The target is an FMN-binding, flavin reductase-like protein.

Target sequence: MPDPIEFKLAEFKLAMRRLAAGVSIVTTIDGEKPHGFAATSVTSVSADPSPLLLVCVNKSVSCHDLMLASGRFCVNVLSEADVETARLFSSSEDRHRRFDLCRWETLSTGAPALTGALASFDCRIHRAVEVQTHTVLFGEVVETRLINDDLHPLVYIDGRFDGLRCSTSAGATS

Starting minibinder: NEREIRLGRAILEDKKTLLEQLKHVTSDESAIKEYEELLKDYEENFKKFKKTGDQELFKRMFKDYRRMEEIMDKHDSLHRQ

Folding the sequences together gives this model.
């Protein structure tokens, strides 16, 4: 039998896969070199006195230290059309090509903003708190963009990418 | 016991779903093949475990589970998250 801690950790991980989450690309920049990763841990914190969000960043993410040093990041909310971008930013392969698939621009901080996203939140780091294997980054949102109004968000659930299910065809036509 | 069977089943279904995600995020055919072999071994041992309650089978299942988790952690950063 696995030890009790390992058993409980397995249960925790399986249960967490049932927590549906929107998928974002979190970006930063080092001089002129863009960096980023796919994230499912973005959450709003508060709006007063200024808009705050957070993201939990695994210290093993290649740009973790760079994000902390730069003090800035952009959260780019993905639609179902962005599934290949999500795959590319979550894959360990071809990291140098991550920014080639889509078009990026910059907002206030200079971090890459995805021109086809549902929305972008351009942030300066408000606070960083190390907890176990992760850093919780609190971002003060210095610019918000509503971009693509076709609201079909990319969702991560059960360890895979999915989307929102439409209800049964709205009203039978006849 | 019932909790062990429930966890064993949940892991099996999880790893079946994750196989498709693994194929989606990597082209590493050797990693995919290793994962498929581990999953097959896991499922065979789980069927026997359900009938016998043999704790050595459960230990072998968890060895497979750990290795499948390692493969996913290496290839899919959202899984690692």
């Amino acid at each position: 039998m696995p030890d009790p801690i390992e058993f409980k950790l397995a249960e925790f991980k399986l249960a967490m896969r049932r927590l549906a989450a929107g998928v974002s690309i979190v970006t930063t920049i080092d001089g002129e070199k863009p960096h980023g990763f796919a994230a499912t841990s973005v959450t709003s914190v508060s709006a007063d006195p200024s808009p705050l969000l957070l993201v939990c960043v695994n210290k093993s993410v290649s740009c973790h230290d760079l994000m902390l040093a730069s003090g800035r990041f952009c959260v780019n909310v993905l639609s179902e059309a962005d599934v290949e971008t999500a795959r590319l930013f979550s894959s360990s392969e071809d990291r140098h090509r991550r920014f080639d698939l889509c078009r990026w621009e910059t907002l206030s901080t200079g971090a890459p903003a995805l021109t086809g996203a549902l929305a972008s939140f351009d942030c300066r780091i408000h606070r960083a708190v190390e907890v176990q294997t992760h850093t919780v980054l609190f971002g003060e949102v210095v610019e918000t963009r509503l971009i693509n109004d076709d609201l079909h968000p990319l969702v991560y659930i059960d360890g895979r990418f999915d989307g929102l299910r439409c209800s049964t065809s709205a009203g039978a036509t006849s | 016991n019932e909790r062990e069977i429930r966890l064993g089943r949940a892991i099996l279904e999880d790893k079946k779903t994750l196989l498709e995600q693994l194929k989606h995020v990597t082209s590493d055919e050797s990693a995919i093949k290793e994962y498929e072999e581990l999953l097959k071994d896991y499922e065979e041992n789980f069927k026997k475990f359900k009938k016998t309650g043999d704790q050595e089978l459960f230990k072998r299942m968890f060895k497979d589970y750990r290795r499948m988790e390692e493969i996913m952690d290496k290839h899919d950063s959202l899984h690692r998250q």

Every structure and binding effect described here is computed, not measured.

We begin with two substitutions in the binder, His75 to Asp and Leu78 to Met. His75, in the third helix, grazes target Ser90 to Ser92, while Leu78, in the tail, nestles among target Ala38, Ala39, Ser90, Tyr156 and Phe161. After these changes, predicted affinity is lower, so the starting design remains the parent, our best so far. Asp75 meets target Ser60, and Met78 trades target Ala39 and Ser90 for Thr40. Branched leucine may fit this pocket better, though either substitution could be responsible.

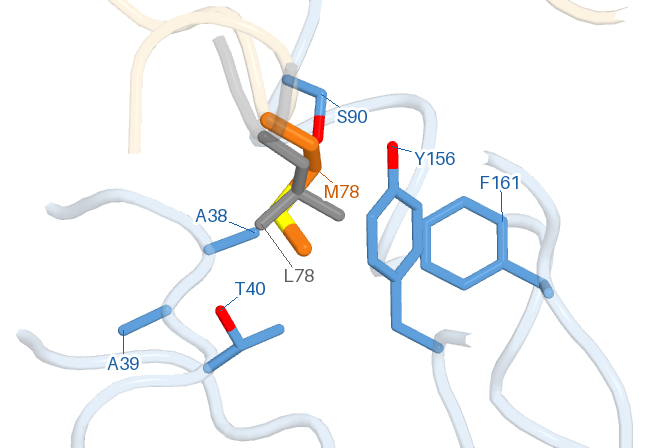
Binder Leu78 to Met, with the old side chain gray, the new one orange, and target Ala38, Ala39, Thr40, Ser90, Tyr156 and Phe161 blue. Dashes in these pictures mark polar contacts in a single prediction; the text counts only contacts that most of the models share.

Next, binder Lys74, whose backbone hydrogen-bonds to target Ser92, goes to Arg. When this enters the parent, modelled binding is essentially unchanged, and Lys stays. Arg74 only skims that serine, suggesting that the bond matters little.

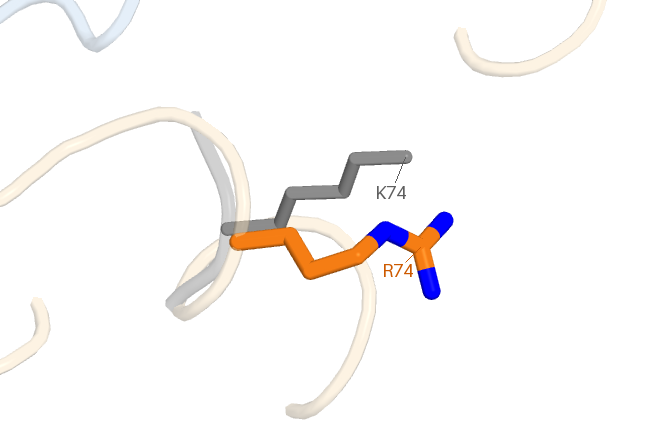
Binder Lys74 to Arg, with no target residue near enough to show.

Now take Glu69 to Asp, in the binder's third helix. The glutamate forms salt bridges with target Lys13 and Arg17. Computed affinity turns out unchanged, and the parent stands. The shorter aspartate reaches only Lys13, so the bridge to Arg17 appears dispensable.

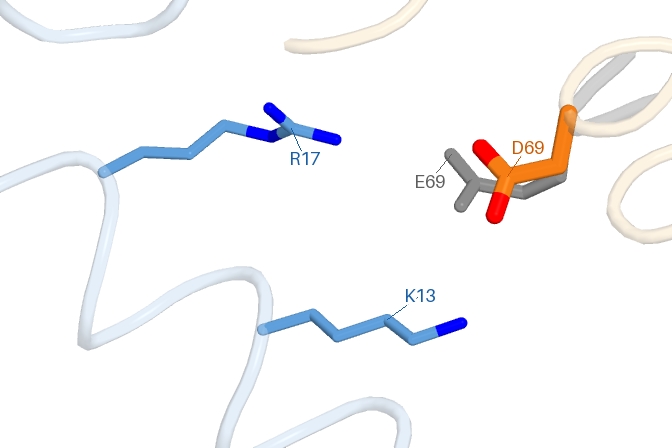
Binder Glu69 to Asp, beside target Lys13 and Arg17.

Earlier in that helix, Gln55 to Tyr replaces a residue that brushes target Met1. After this substitution, expected affinity is the same, so Gln remains. The ring does settle against Met1, but contact with a probably mobile chain end may be worth little.

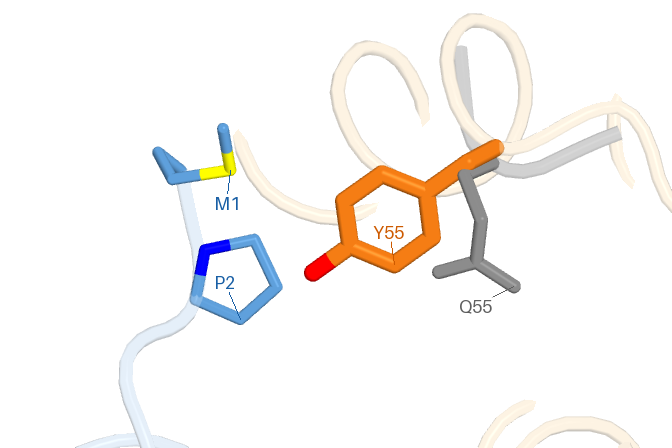
Binder Gln55 to Tyr, near target Met1 and Pro2.

The next binder variant combines Leu18 to His with Phe62 to Lys. Leu18, in the first helix, rests on target Gly159; Phe62, in the third, lies against target Pro2, Glu6 and Ala10. With both introduced, predicted binding is weakened, and neither is kept. His18 adds contact with target Arg17, while Lys62 leaves the ring's partners for target Phe7, and binder Leu7 loses target Ala10. A loosened hydrophobic patch is a plausible cause, though His18 may contribute.

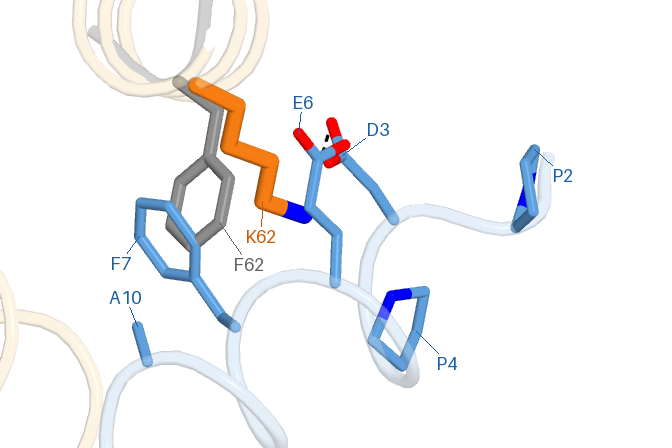
Binder Phe62 to Lys, with target residues including Pro2, Glu6, Phe7 and Ala10.

Consider binder Lys74 to Glu together with His79 to Phe. The lysine's backbone bonds to target Ser92, and His79, in the tail, hydrogen-bonds to target Arg17. Modelled affinity turns out unchanged, and we stay with the parent. Both bonds go, with Phe79 only lightly meeting target Arg17 and Tyr156. New tail contacts, such as binder Gln81 against target Ala39, may compensate.

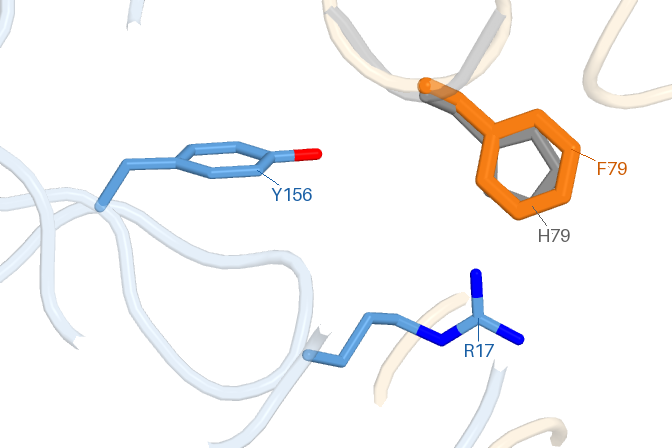
Binder His79 to Phe, near target Arg17 and Tyr156.

Now come binder Glu13 to Arg and Lys59 to Ala. Glu13, in the first helix, has no lasting partner on the target; Lys59, in the third, leans on target Met1. After these substitutions, predicted affinity is higher, and this variant becomes the parent. Arg13 forms a salt bridge with target Asp158, and Ala59 still touches Met1. Better charge matching could help, as could trimming the lysine, but the pair does not separate them.

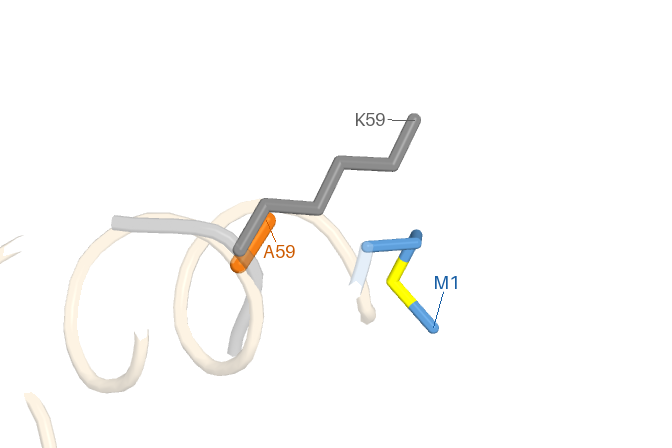
Binder Lys59 to Ala, beside target Met1.

Further along the binder's first helix are Gln21 to Glu and Val25 to Ile. In this parent, Gln21 skims target Gly159, Arg160 and Phe161, and Val25 makes a backbone hydrogen bond to target Ser91. When the pair is introduced, computed binding improves, and both are carried forward. Glu21 forms a salt bridge with target Arg87 and lies against Phe161, while Ile25 keeps the backbone bond and also contacts Arg87. Together they may suit both the charged tip and the hydrocarbon stem of that arginine.

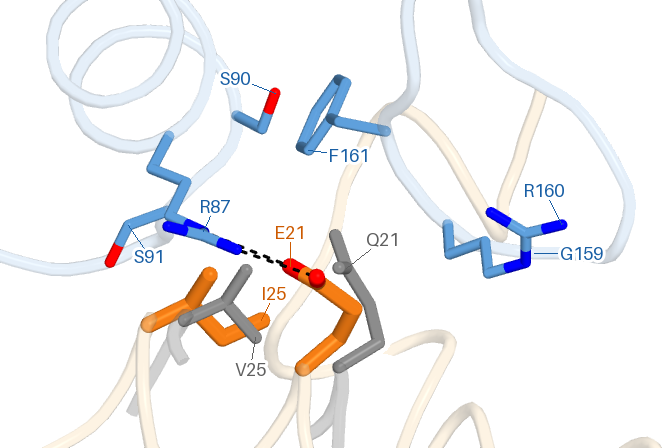
Binder Val25 to Ile and Gln21 to Glu, with target residues including Arg87, Ser91 and Phe161.

Back in the binder's third helix, we have Phe62 to Ile and Glu69 to Arg. Phe62 covers target Pro2, Glu6 and Ala10, and Glu69 pairs with target Lys13 and Arg17. Predicted affinity turns out far lower, and the variant is dropped. Ile62 finds no stable contact, Arg69 puts positive charge beside Lys13, and binder Arg66 loses its bridge to target Glu6. Lost packing and charge repulsion probably add up.

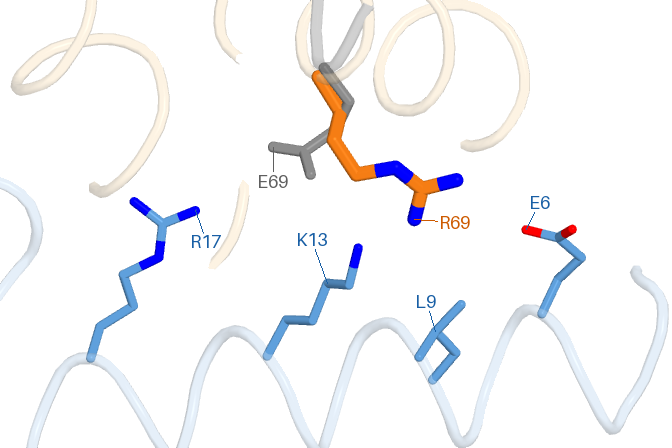
Binder Glu69 to Arg, with target Glu6, Leu9, Lys13 and Arg17.

His24 to Glu changes a residue of the binder's first helix that rests against target Arg87. Afterward, modelled affinity is the same, so His stays. Glu24 gains a salt bridge to Arg87 but also sits near target Glu84, and the attraction and repulsion may cancel.

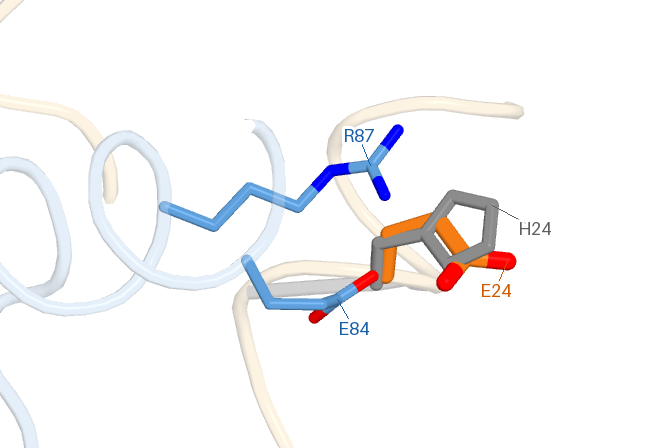
Binder His24 to Glu, near target Glu84 and Arg87.

In the binder's tail, take Leu78 to Lys and Arg80 to Trp. Leu78 occupies the pocket by target Ala38 and Ala39; Arg80 hydrogen-bonds to target Asn58 and Ser60. With both in the parent, expected binding is weakened, and they are set aside. Lys78 still touches target Ser90, Tyr156 and Phe161 but loses the alanines, and Trp80 moves to target Lys13 and Met16. Charge in a largely nonpolar pocket is a likely cost, although the relocated bulk at position 80 could also matter.

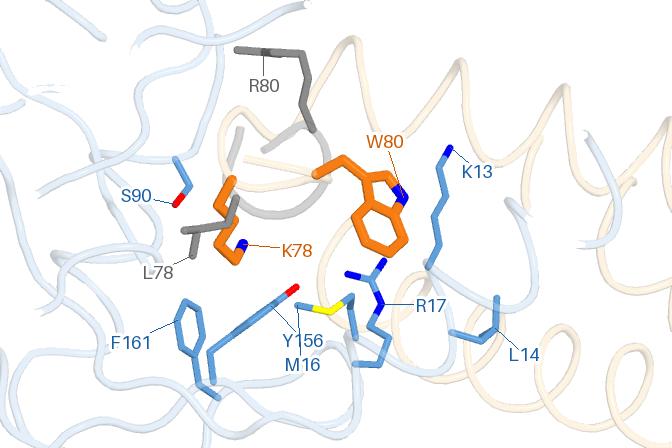
Binder Leu78 to Lys and Arg80 to Trp, with target residues including Lys13, Met16, Ser90, Tyr156 and Phe161.

Next is binder Arg13 to Gly. The arginine bridges to target Asp158 while lying near the like charge of target Arg18. Computed affinity turns out unchanged, and the parent keeps Arg. Glycine makes no lasting contact, so that bridge seems unnecessary. The earlier gain may instead reflect removing binder Glu13 or introducing Ala59.

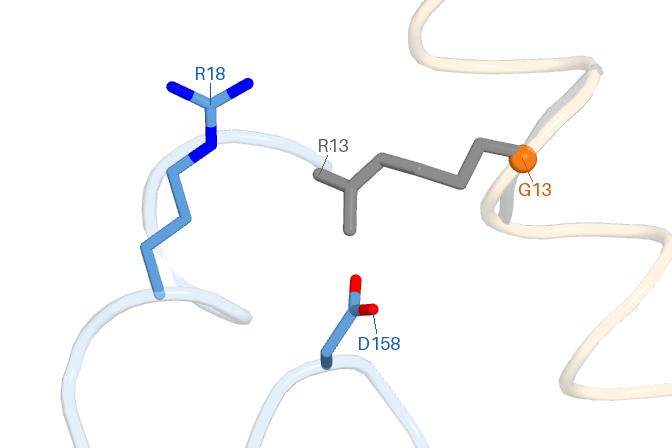
Binder Arg13 to Gly, near target Arg18 and Asp158.

Another binder variant joins Thr26 to Tyr with Glu69 to Trp. Thr26, in the loop after the first helix, hydrogen-bonds to target Glu93, and Glu69 bridges target Lys13 and Arg17. After these substitutions, predicted affinity is much lower, and both are discarded. Tyr26 hardly reaches Glu93, and Trp69 lies against Lys13 with no charge to offer. The lost polar pairings probably hurt, in proportions we cannot tell.

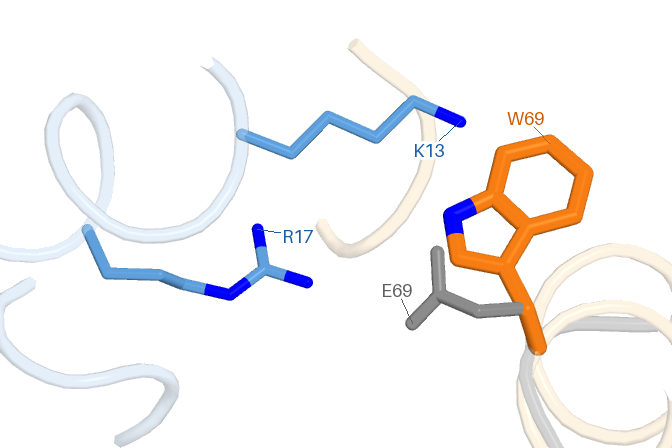
Binder Glu69 to Trp, beside target Lys13 and Arg17.

Now consider binder Phe62 to Asp and Ser77 to Leu. Phe62 sits on target Pro2, Glu6 and Ala10, while Ser77, in the tail, bonds to the backbone of target Ser90 through both its own backbone and its hydroxyl. When these are introduced, modelled binding weakens, so the parent stands. Asp62 shifts to target Pro4 and Ile5. Leu77 keeps the backbone bond and spreads over target Ser90 to Ser92, but has no hydroxyl. Losing either the ring or the hydroxyl could explain the result.

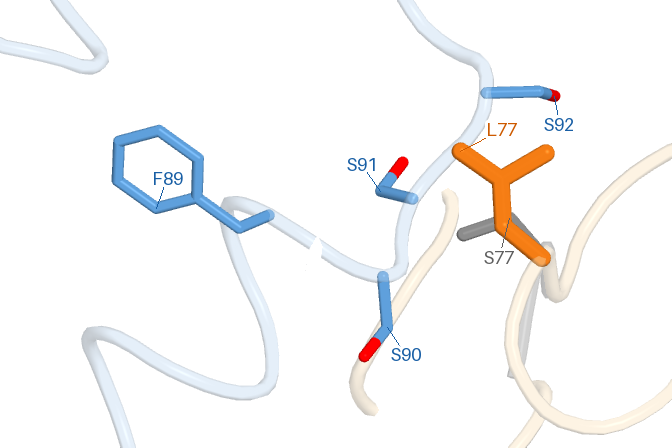
Binder Ser77 to Leu, along target Phe89, Ser90, Ser91 and Ser92.

Binder Leu18 to Asp comes with Arg80 to Thr. Leu18 touches target Gly159, and Arg80 bonds to target Asn58 and Ser60. Expected affinity turns out about the same, and neither is adopted. Asp18 takes over the salt bridge to target Arg17 from binder Glu69. Thr80 loses the arginine's bonds, while binder Gln81 finds target Thr40. These exchanges may roughly balance.

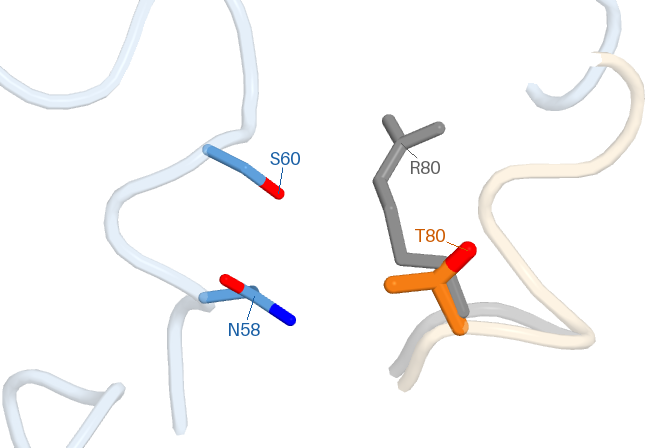
Binder Arg80 to Thr, near target Asn58 and Ser60.

Then we have binder Lys15 to His and Asp28 to Pro. Lys15, in the first helix, holds its positive charge near target Arg17, and Asp28, in the following loop, grazes target Glu93. After the pair, computed affinity is lower, and we keep the parent. His15 scarcely meets Arg17, and Pro28 presses against Glu93, which loses its bond to binder Thr26 and gains one to binder His75. Proline may distort the loop, but its effect is not isolated.

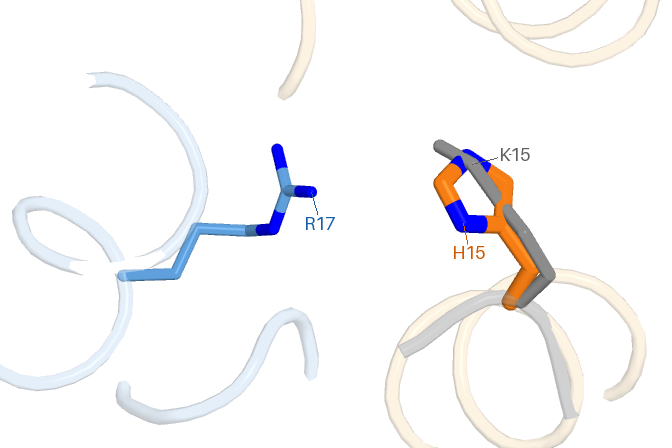
Binder Lys15 to His, beside target Arg17.

Also in the binder's first helix are Leu7 to Arg and Lys15 to Met. Leu7 nestles against target Phe7, Ala10 and Glu11, and Lys15 neighbors target Arg17. With these in the parent, predicted binding is weakened, and neither goes forward. Arg7 gains a salt bridge to Glu11 but gives up Phe7 and Ala10, and Met15 has no regular partner. Binder Arg3 and Glu4 also leave target Phe7. The new bridge probably fails to repay the lost packing.

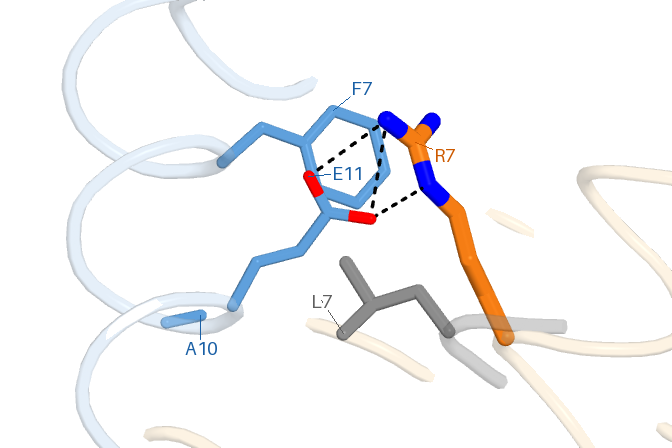
Binder Leu7 to Arg, with target Phe7, Ala10 and Glu11.

In the same binder helix, take Asp14 to Leu. The aspartate touches target Leu14 and forms a salt bridge with target Arg17, but lies near target Asp158. Modelled affinity turns out higher, and this variant becomes the parent. The new leucine rests against target Leu14 and Arg17, and binder Ile11 joins it on target Leu14. Arg17 loses its bridges to binder positions 14 and 69, and is no longer close to binder Lys15. Nonpolar packing and reduced repulsion apparently outweigh the lost bridges.

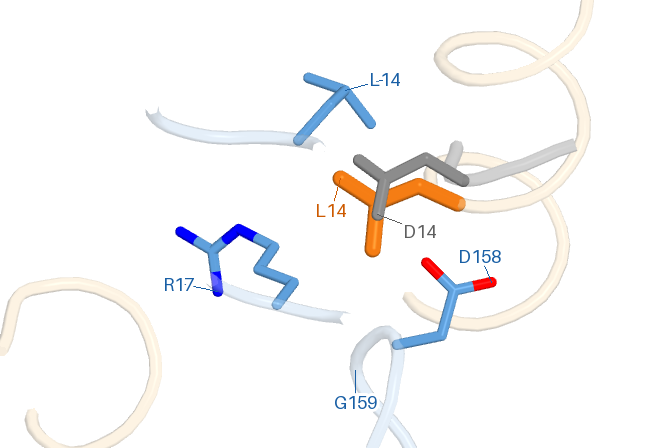
Binder Asp14 to Leu, with target Leu14, Arg17, Asp158 and Gly159.

That variant is the best overall, carrying Glu13 to Arg, Asp14 to Leu, Gln21 to Glu, Val25 to Ile and Lys59 to Ala. It is predicted to bind far better than the starting design, and its interface is modelled with confidence.

Final sequence: NEREIRLGRAILRLKKTLLEELKHITSDESAIKEYEELLKDYEENFKKFKKTGDQELFARMFKDYRRMEEIMDKHDSLHRQ

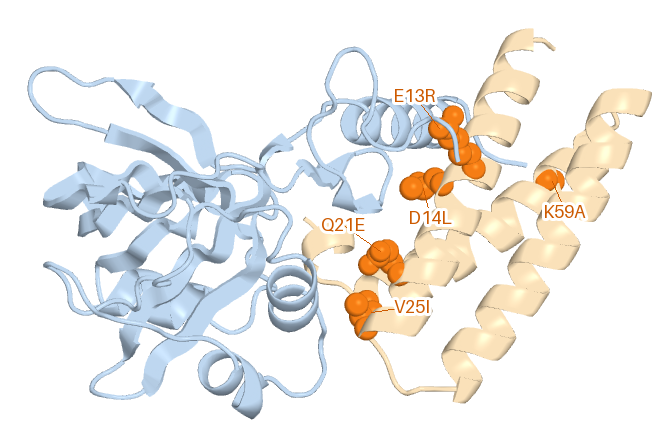
The final complex, with the target pale blue, the binder pale orange and the side chains that differ from the start as orange spheres.

So what does this target want? Along the binder's first helix, the predictions favor nonpolar side chains: Leu7 against target Phe7 and Ala10, and leucine at position 14 against target Leu14 and Arg17, the only gain traced to a single substitution. They also favor binder Glu21 and Ile25, as a pair, around target Arg87.

On the binder's third helix, they favor aromatic Phe62 over target Pro2, Glu6 and Ala10, and an acid at position 69, either Glu or Asp, facing target Lys13. In the binder's loops, they favor Leu78 in the pocket lined by target Ala38, Ala39, Tyr156 and Phe161, with the small hydroxyl side chains of binder Thr26 and Ser77 bonding to target Glu93 and Ser90 respectively. Most of these preferences are inferred from paired substitutions.

Binder positions 24, 55, 74 and 79 tolerate the replacements tried, and position 13 does as well with Gly as with Arg. The predictions argue against charge at binder positions 7, 62 and 78, a bulky or positive residue at 69, and possibly proline at 28. An extra salt bridge alone is no reliable gain here, particularly when it sits beside a like charge or displaces hydrophobic packing.